# Editing an antibody Fv against a Rhododendron pentatricopeptide repeat-containing protein

Target sequence: MYAKCGEIADSRKVFDGMRKRNIVTWTCIIAGYAWNGLGEEAISTFMVMKRCNIYANDLTMVSIIKACGLVGDLRLLRKFMRN

Starting Fv, with heavy chain (HC) and light chain (LC) each numbered sequentially: VH: QVQLQQSDAELVKPGASVKISCKASGYDFTDYTMHWVKQKPEQGLEWIGYIFPYNGRTKYNEKFKGKATLTADKSSSTAYMQLNSLTSEDSAVYFCKMSALYYWGQGTTLTVSS VL: DIVMTQSQKFMSTSLGNRVSVTCKASQNVGLFLAWFQQKPGQSPKTLIYSASIRKSGVPDRFTGSGSGTDFTLTINNVQSEDLAEYFCQQSLRLPFTFGGGTKLEIK

Folding the sequences together gives this model.
């Protein structure tokens, strides 16, 4: 799924002018970092997402859990799992 | 509002070490990777590495392992890059860059003169 | 290492024109590409990240397009303040790498 985030972004053209679909783009970026072993970059990207008041969905959080595992710091996981 | 303020230009002799600082403000310093980039006028830009200040984890461009050491001080919101065993090839402008919001520091010019 | 190639080192144009700066990756980098502007005597400034997303505060006459290996920064209605060097960077695989730059001159 996340390996094809670029294709997902292109299919969003069907929703012309729907800039509120930014959650999909953020999720694709975070997943791309996590899948490529860049856990710190995934977490940094997630923090930008939060700063922009864009709320994570379940798919975003799966990628963040993976990123926390890559970083090896469960304190980060506790920080992010508090809804 | 995000600002990265780097330390002043340095003039040093070959063989010495230097420590360049990058003080961050306008965001939570520990939440974002801080990157370092080298620029020489004729050779373009090279990525040196990053540090994640939350826990101090680093990743380096293999070309700079042993040359550069990245550290961060959470209490002062300051990232540091130490460059060792300086030669004229290390003369460049060095930038810190905050990865996720894509802000750049103003640069620190390092001149290594024999 | 992924090589980022900007085949045009210099470009010259006139005010009001449309110009396109290209960047080619030696390997697929998906959407993990950023564009930077560096004006003479200044530090770089980010224009575009994730191939096509403008950073806040960047004029809408700057657009990024492409994915995978072929990327384009398009500057519409070129202004005198666009005199700068433009760099691409990939951020998918370590080490992160930059293109060699394209210097834009305004006649």
């Amino acid at each position: 799924m996340y390996a094809k985030c670029g294709e997902i972004a292109d299919s969003r053209k069907v929703f012309d002018g729907m800039r509120k679909r930014n959650i999909v783009t953020w999720t694709c970026i975070i997943a791309g970092y996590a899948w490529n072993g860049l856990g710190e970059e995934a977490i940094s990207t997630f923090m930008v997402m939060k700063r922009c008041n864009i709320y994570a969905n379940d798919l975003t959080m799966v990628s963040i859990i993976k990123a926390c595992g890559l970083v090896g710091d469960l304190r980060l996981l506790r920080k992010f799992m508090r809804n | 509002q995000v600002q990265l303020q780097q330390s002043d230009a340095e003039l040093v002799k070959p063989g010495a070490s230097v420590k360049i600082s990058c003080k961050a403000s306008g965001y939570d310093f520990t939440d974002y990777t801080m990157h370092w980039v080298k620029q020489k006028p004729e050779q373009g830009l090279e990525w040196i590495g990053y540090i994640f200040p939350y826990n101090g984890r680093t990743k380096y461009n293999e070309k700079f392992k042993g040359k550069a050491t990245l550290t961060a001080d959470k209490s002062s919101s300051t990232a540091y890059m130490q460059l060792n065993s300086l030669t004229s090839e290390d003369s460049a402008v060095y930038f810190c860059k905050m990865s996720a919001l894509y802000y750049w520091g103003q640069g620190t010019t390092l001149t290594v003169s024999s | 290492d992924i090589v980022m190639t900007q085949s045009q080192k210099f470009m010259s144009t006139s005010l009001g024109n449309r110009v396109s700066v290209t960047c080619k990756a030696s390997q697929n980098v998906g959407l993990f590409l950023a564009w930077f502007q560096q004006k003479p005597g200044q530090s770089p400034k980010t224009l575009i990240y994730s191939a096509s997303i403008r950073k806040s505060g960047v004029p809408d006459r700057f657009t990024g397009s492409g994915s995978g290996t072929d990327f384009t920064l398009t500057i519409n209605n070129v202004q005198s303040e666009d005199l700068a060097e433009y760099f691409c960077q990939q951020s998918l695989r370590l080490p992160f790498t930059f293109g060699g730059g394209t210097k834009l001159e305004i006649k």

All structures and binding changes here are computed predictions, not laboratory measurements.

## Trial 1: HC Y54D/LC F96D

Is the HC Y54D/LC F96D variant predicted to bind less or more avidly than the starting design, our first reference?

Prediction: Far less avidly.

HC Y54 in CDR-H2 rests against target D73, R75 and L76, and LC F96 in CDR-L3 against target L38. With both rings replaced by aspartate, no reliable pose emerges. Charge probably suits these sites poorly, though neither edit can be blamed individually.

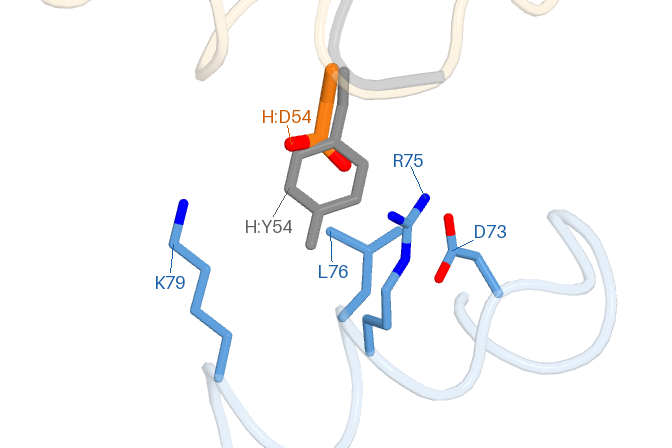
HC Y54D, overlaid on the earlier pose near target D73, R75, L76 and K79, with the old side chain gray, the new one orange and target residues blue. Throughout, dashed lines are the polar contacts of just the one model drawn; the text follows the consensus of the predictions, so the two can differ.

## Trial 2: HC D31W

Does HC D31W raise, lower or preserve predicted binding?

Prediction: Raises it.

In CDR-H1, aspartate touches target M47 and forms a salt bridge with K79. Tryptophan gives up the bridge but spreads across target M47, L76, K79 and F80, and covering this largely hydrophobic patch probably outweighs the loss. HC Y54 also gains a hydrogen bond to target D73, and HC K59 a salt bridge to E40. This variant becomes the reference.

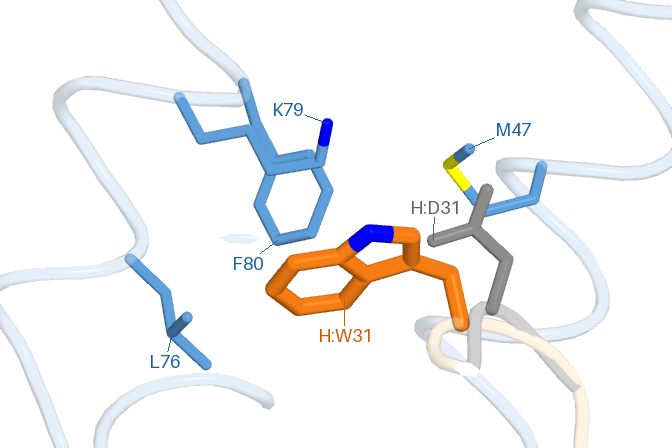
HC D31W beside target M47, L76, K79 and F80.

## Trial 3: LC Y49S/R93K

Does LC Y49S/R93K favour modelled binding or disfavour it?

Prediction: Neither, it seems.

Framework residue LC Y49 lies against target W26, and LC R93 in CDR-L3 hydrogen-bonds to target N36. Neither replacement holds a lasting contact, suggesting both interactions are dispensable. The reference stands.

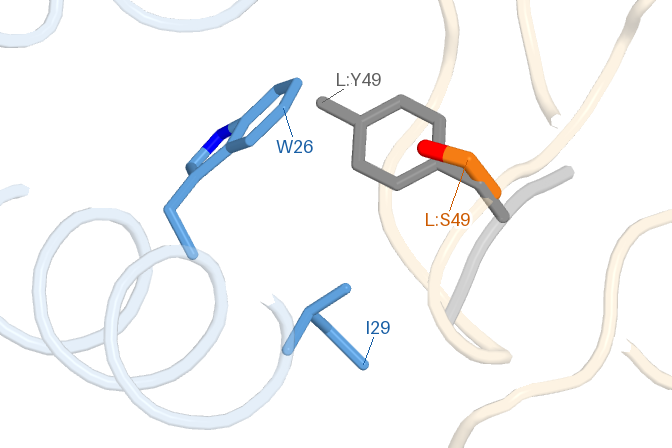
LC Y49S beside target W26 and I29.

## Trial 4: HC K59Q/LC L92K

Would you expect HC K59Q/LC L92K to bind less or more avidly than the reference?

Prediction: Less avidly.

HC K59 in CDR-H2 bonds to the backbone of target G37 and pairs with E40; neutral glutamine merely grazes E40. The new CDR-L3 lysine brushes target N36 and L38, where leucine brushed N36, and LC R93 loses its hydrogen bond. The missing salt bridge is a plausible cause, but the edits are not separated. Both are dropped.

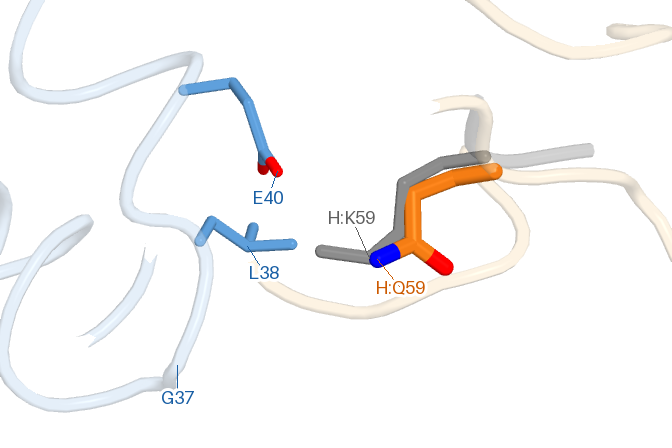
HC K59Q beside target G37, L38 and E40.

## Trial 5: HC Y32R

Is HC Y32R predicted to raise, lower or preserve binding?

Prediction: Lowers it.

This CDR-H1 tyrosine lies against target M47, V48 and R51 and hydrogen-bonds to the M47 backbone. Arginine keeps only V48, and the pose shifts. A flexible cation may fit poorly on hydrophobic surface beside target R51.

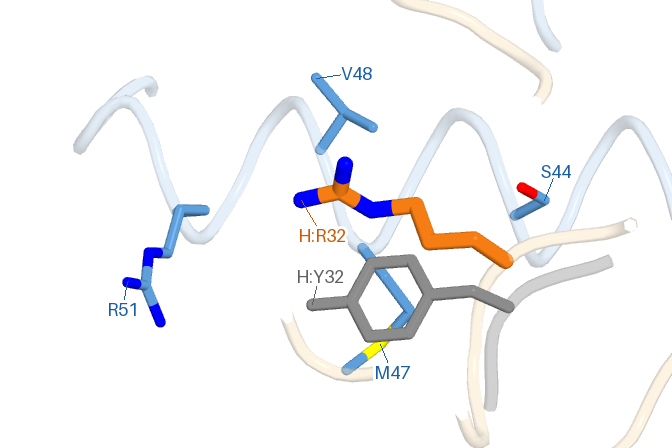
HC Y32R beside target S44, M47, V48 and R51.

## Trial 6: HC Y32W

Does HC Y32W favour or disfavour predicted binding?

Prediction: Disfavours it.

Tryptophan keeps target M47, V48 and R51 and adds S44, but the backbone hydrogen bond disappears and the pose moves. The larger ring may be hard to accommodate, so touching more residues need not help. Tyrosine stays.

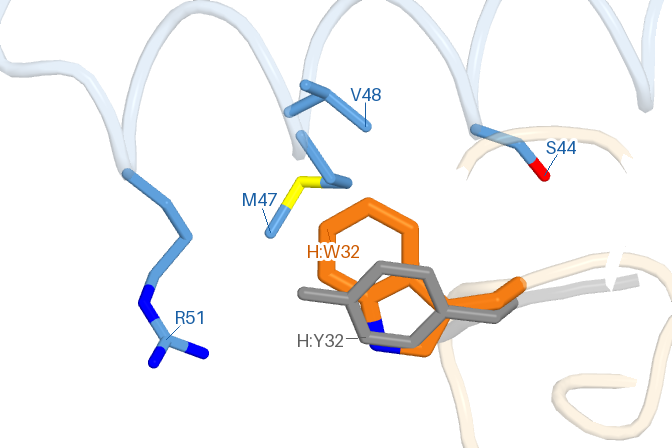
HC Y32W near target S44, M47, V48 and R51, with the old binder overlaid on the new pose.

## Trial 7: LC R93T

Does LC R93T raise, lower or preserve computed binding?

Prediction: Preserves it.

The shorter threonine loses the hydrogen bond to target N36 and finds no steady partner. As in trial 3, that bond appears to matter little. The reference is unchanged.

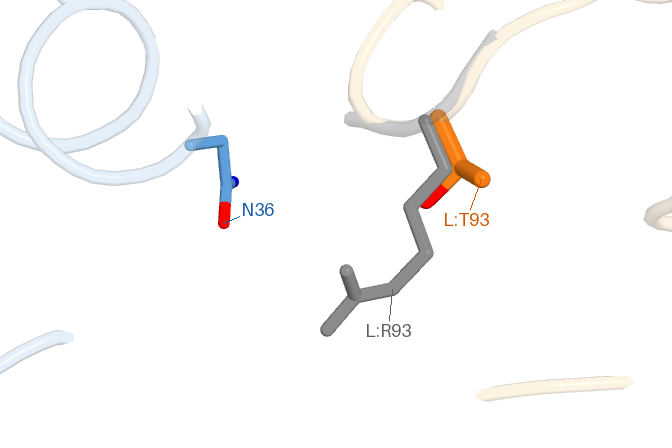
LC R93T beside target N36.

## Trial 8: HC L101Y

Is the HC L101Y variant predicted to bind less or more avidly than the reference?

Prediction: About equally avidly.

This CDR-H3 leucine leans on target I29, whereas tyrosine only skims Y33 and T45. Elsewhere, new packing against target V71 and W26 may offset lost polar bonds to E40 and E41. Leucine stays.

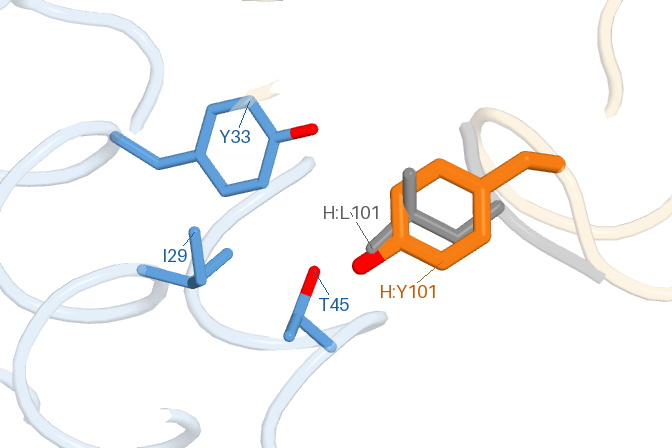
HC L101Y beside target I29, Y33 and T45.

## Trial 9: HC Y27W/LC F32H

Does HC Y27W/LC F32H favour modelled binding or disfavour it?

Prediction: Favours it.

In CDR-H1, tryptophan settles against target R51, which tyrosine hardly reached; a broad ring is a natural partner for arginine. In CDR-L1, histidine retains phenylalanine's packing against target I29 and G32, adds Y33, and hydrogen-bonds to the I29 backbone, which a phenyl ring cannot do. The pose shifts, and LC L92 meets target G32. Either edit or both could explain the gain, and both enter the reference.

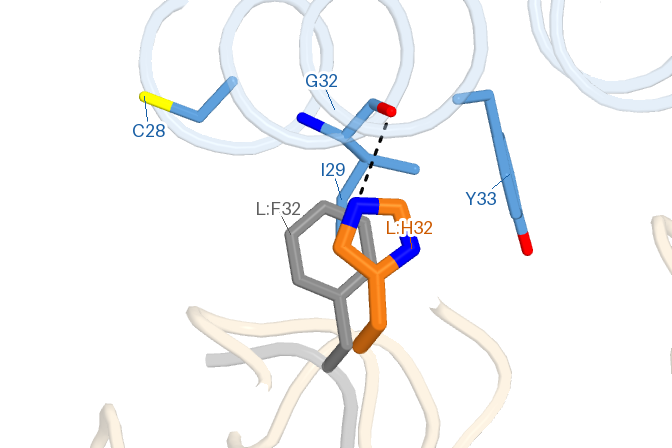
LC F32H beside target C28, I29, G32 and Y33.

## Trial 10: HC Y32S

Does HC Y32S raise, lower or preserve predicted binding?

Prediction: Preserves it.

Tyrosine now covers target S44, M47 and V48, while serine scarcely reaches S44. Neighbouring HC W31 exchanges target K79 for I43. The tyrosine ring seems dispensable in this reference, so arginine and tryptophan may have suffered from their length or bulk. The edit is not kept.

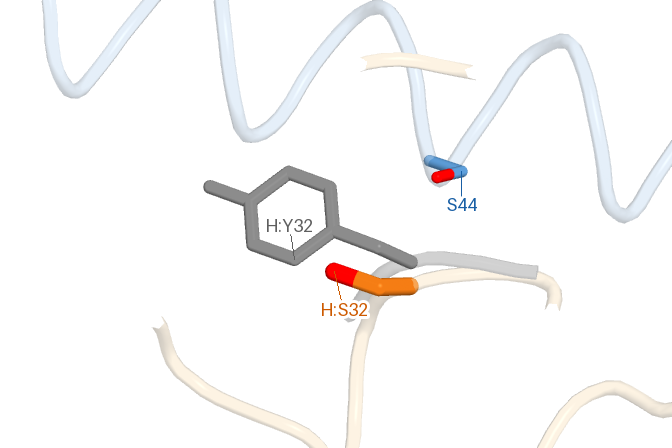
HC Y32S near target S44, with the old binder overlaid on the new pose.

## Trial 11: HC Y32F

Would you expect HC Y32F to bind less or more avidly than the reference?

Prediction: About equally avidly.

Phenylalanine covers target S44, M47 and V48 just as tyrosine does, suggesting that the hydroxyl adds little in this pose. The reference stands.

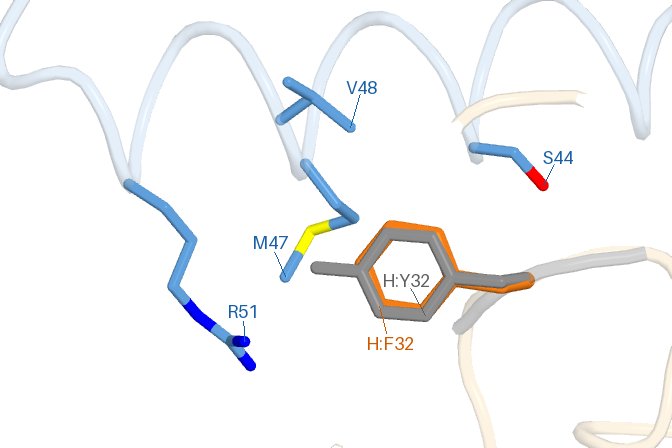
HC Y32F near target S44, M47, V48 and R51, with the old binder overlaid on the new pose.

## Trial 12: HC G26S/LC L31M

Does HC G26S/LC L31M favour or disfavour computed binding?

Prediction: Neither, apparently.

In CDR-H1, serine trades a glancing contact with target R51 for one with E7. In CDR-L1, methionine sits against target T25 and C28, which leucine only brushed. However, HC W27, Y32 and Y54 lose their packing against target R51, M47 and D73 respectively, perhaps cancelling any gain. Neither edit is kept.

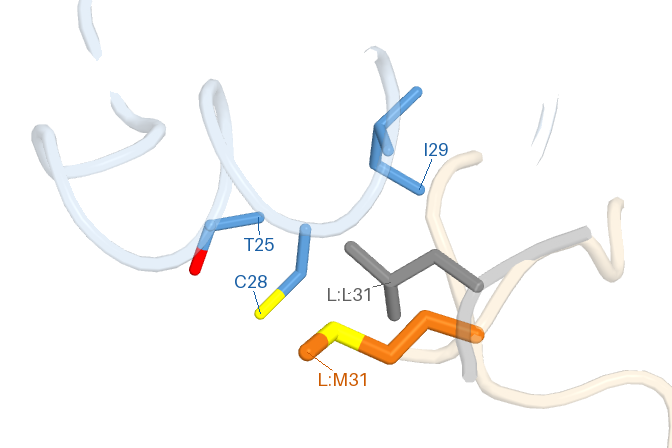
LC L31M beside target T25, C28 and I29.

## Trial 13: HC Y54D/S99K

Is HC Y54D/S99K predicted to raise, lower or preserve binding?

Prediction: Lowers it greatly.

Aspartate forfeits tyrosine's hydrogen bond to target D73 and its packing against D73 and L76. In CDR-H3, lysine replaces serine's hydrogen bond to target E41 with salt bridges to E40 and E41, but in a different pose. Both variants containing HC Y54D fare badly, possibly through lost packing and repulsion from target D73, although that edit is never tested alone.

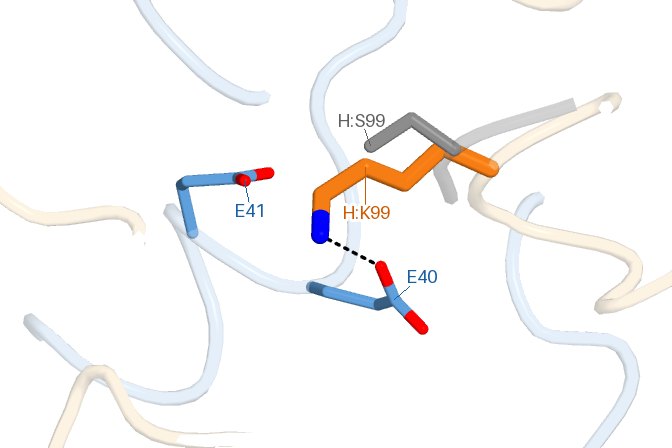
HC S99K near target E40 and E41, with the old binder overlaid on the new pose.

## Trial 14: HC L101T

Is the HC L101T variant predicted to bind less or more avidly than the reference?

Prediction: About equally avidly.

Leucine now touches target V48, while the smaller threonine has no stable partner. HC S99 loses its bond to target E41, and HC R57 gains packing against E40. Together with trial 8, this suggests a tolerant position. Leucine remains.

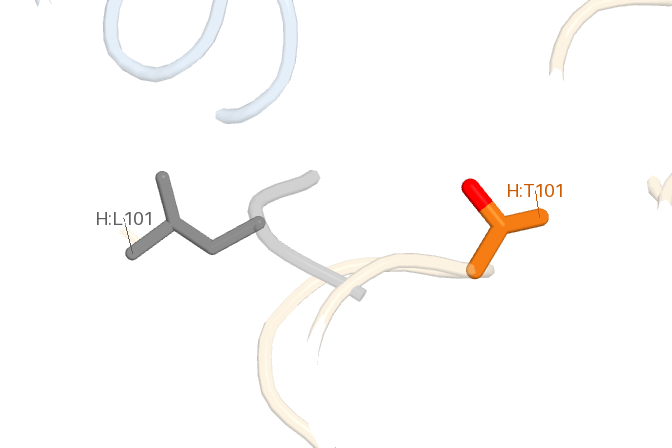
HC L101T, with the old binder overlaid on the new pose and no target residue close enough to draw.

## Trial 15: LC L94I

Does LC L94I favour predicted binding or disfavour it?

Prediction: Neither, it seems.

At this CDR-L3 position, either hydrophobic isomer rests against target L38. HC S99 again loses its bond to target E41 without evident cost. The edit is not adopted.

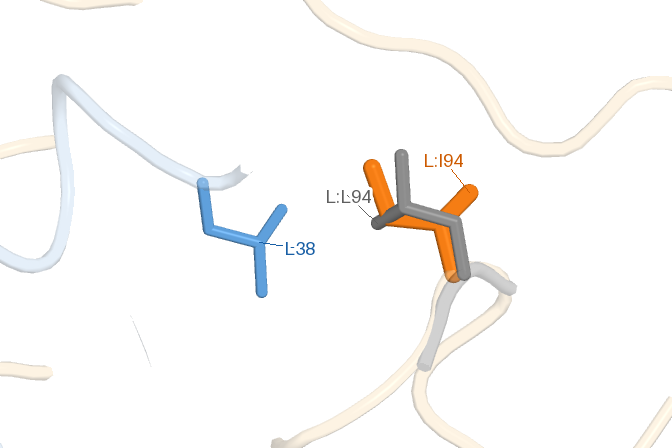
LC L94I near target L38, with the old binder overlaid on the new pose.

## What this target wants from a binder

The best design carries HC Y27W/D31W and LC F32H. It is predicted to bind far better than the start, with a confidently modelled interface.

Final sequence: VH: QVQLQQSDAELVKPGASVKISCKASGWDFTWYTMHWVKQKPEQGLEWIGYIFPYNGRTKYNEKFKGKATLTADKSSSTAYMQLNSLTSEDSAVYFCKMSALYYWGQGTTLTVSS VL: DIVMTQSQKFMSTSLGNRVSVTCKASQNVGLHLAWFQQKPGQSPKTLIYSASIRKSGVPDRFTGSGSGTDFTLTINNVQSEDLAEYFCQQSLRLPFTFGGGTKLEIK

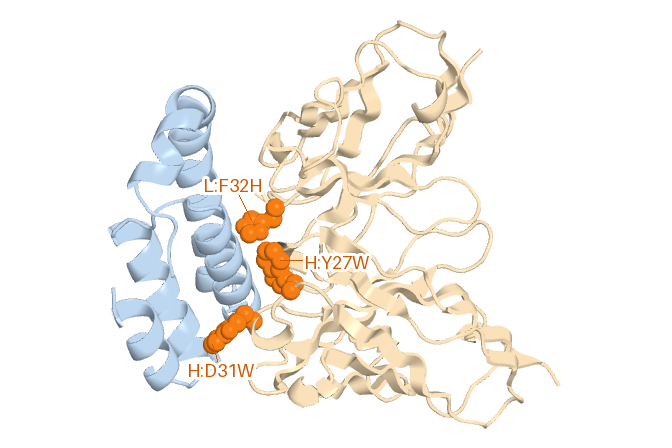
The final complex, with the target pale blue, the binder pale orange and side chains that differ from the start as orange spheres.

The predictions most clearly favour a large aromatic at HC 31, covering target M47, L76 and K79. As a pair, they also favour tryptophan at HC 27 against target R51 and a hydrogen-bonding ring at LC 32 beside target I29.

The modelled interface surrounds target E40 and E41 with hydrogen-bonding or positive side chains at HC T33, H35, Y50, R57 and K59, of which only K59 is probed. It also keeps aromatic HC Y54 against target D73 and L76, and hydrophobic LC L94 and F96 against target L38.

LC 93 and HC 101 tolerate the replacements tried, and HC 32 accepts serine or phenylalanine. The predictions disfavour arginine or tryptophan at HC 32. On the evidence of paired edits only, they also disfavour HC K59Q with LC L92K, and especially HC Y54D with either LC F96D or HC S99K.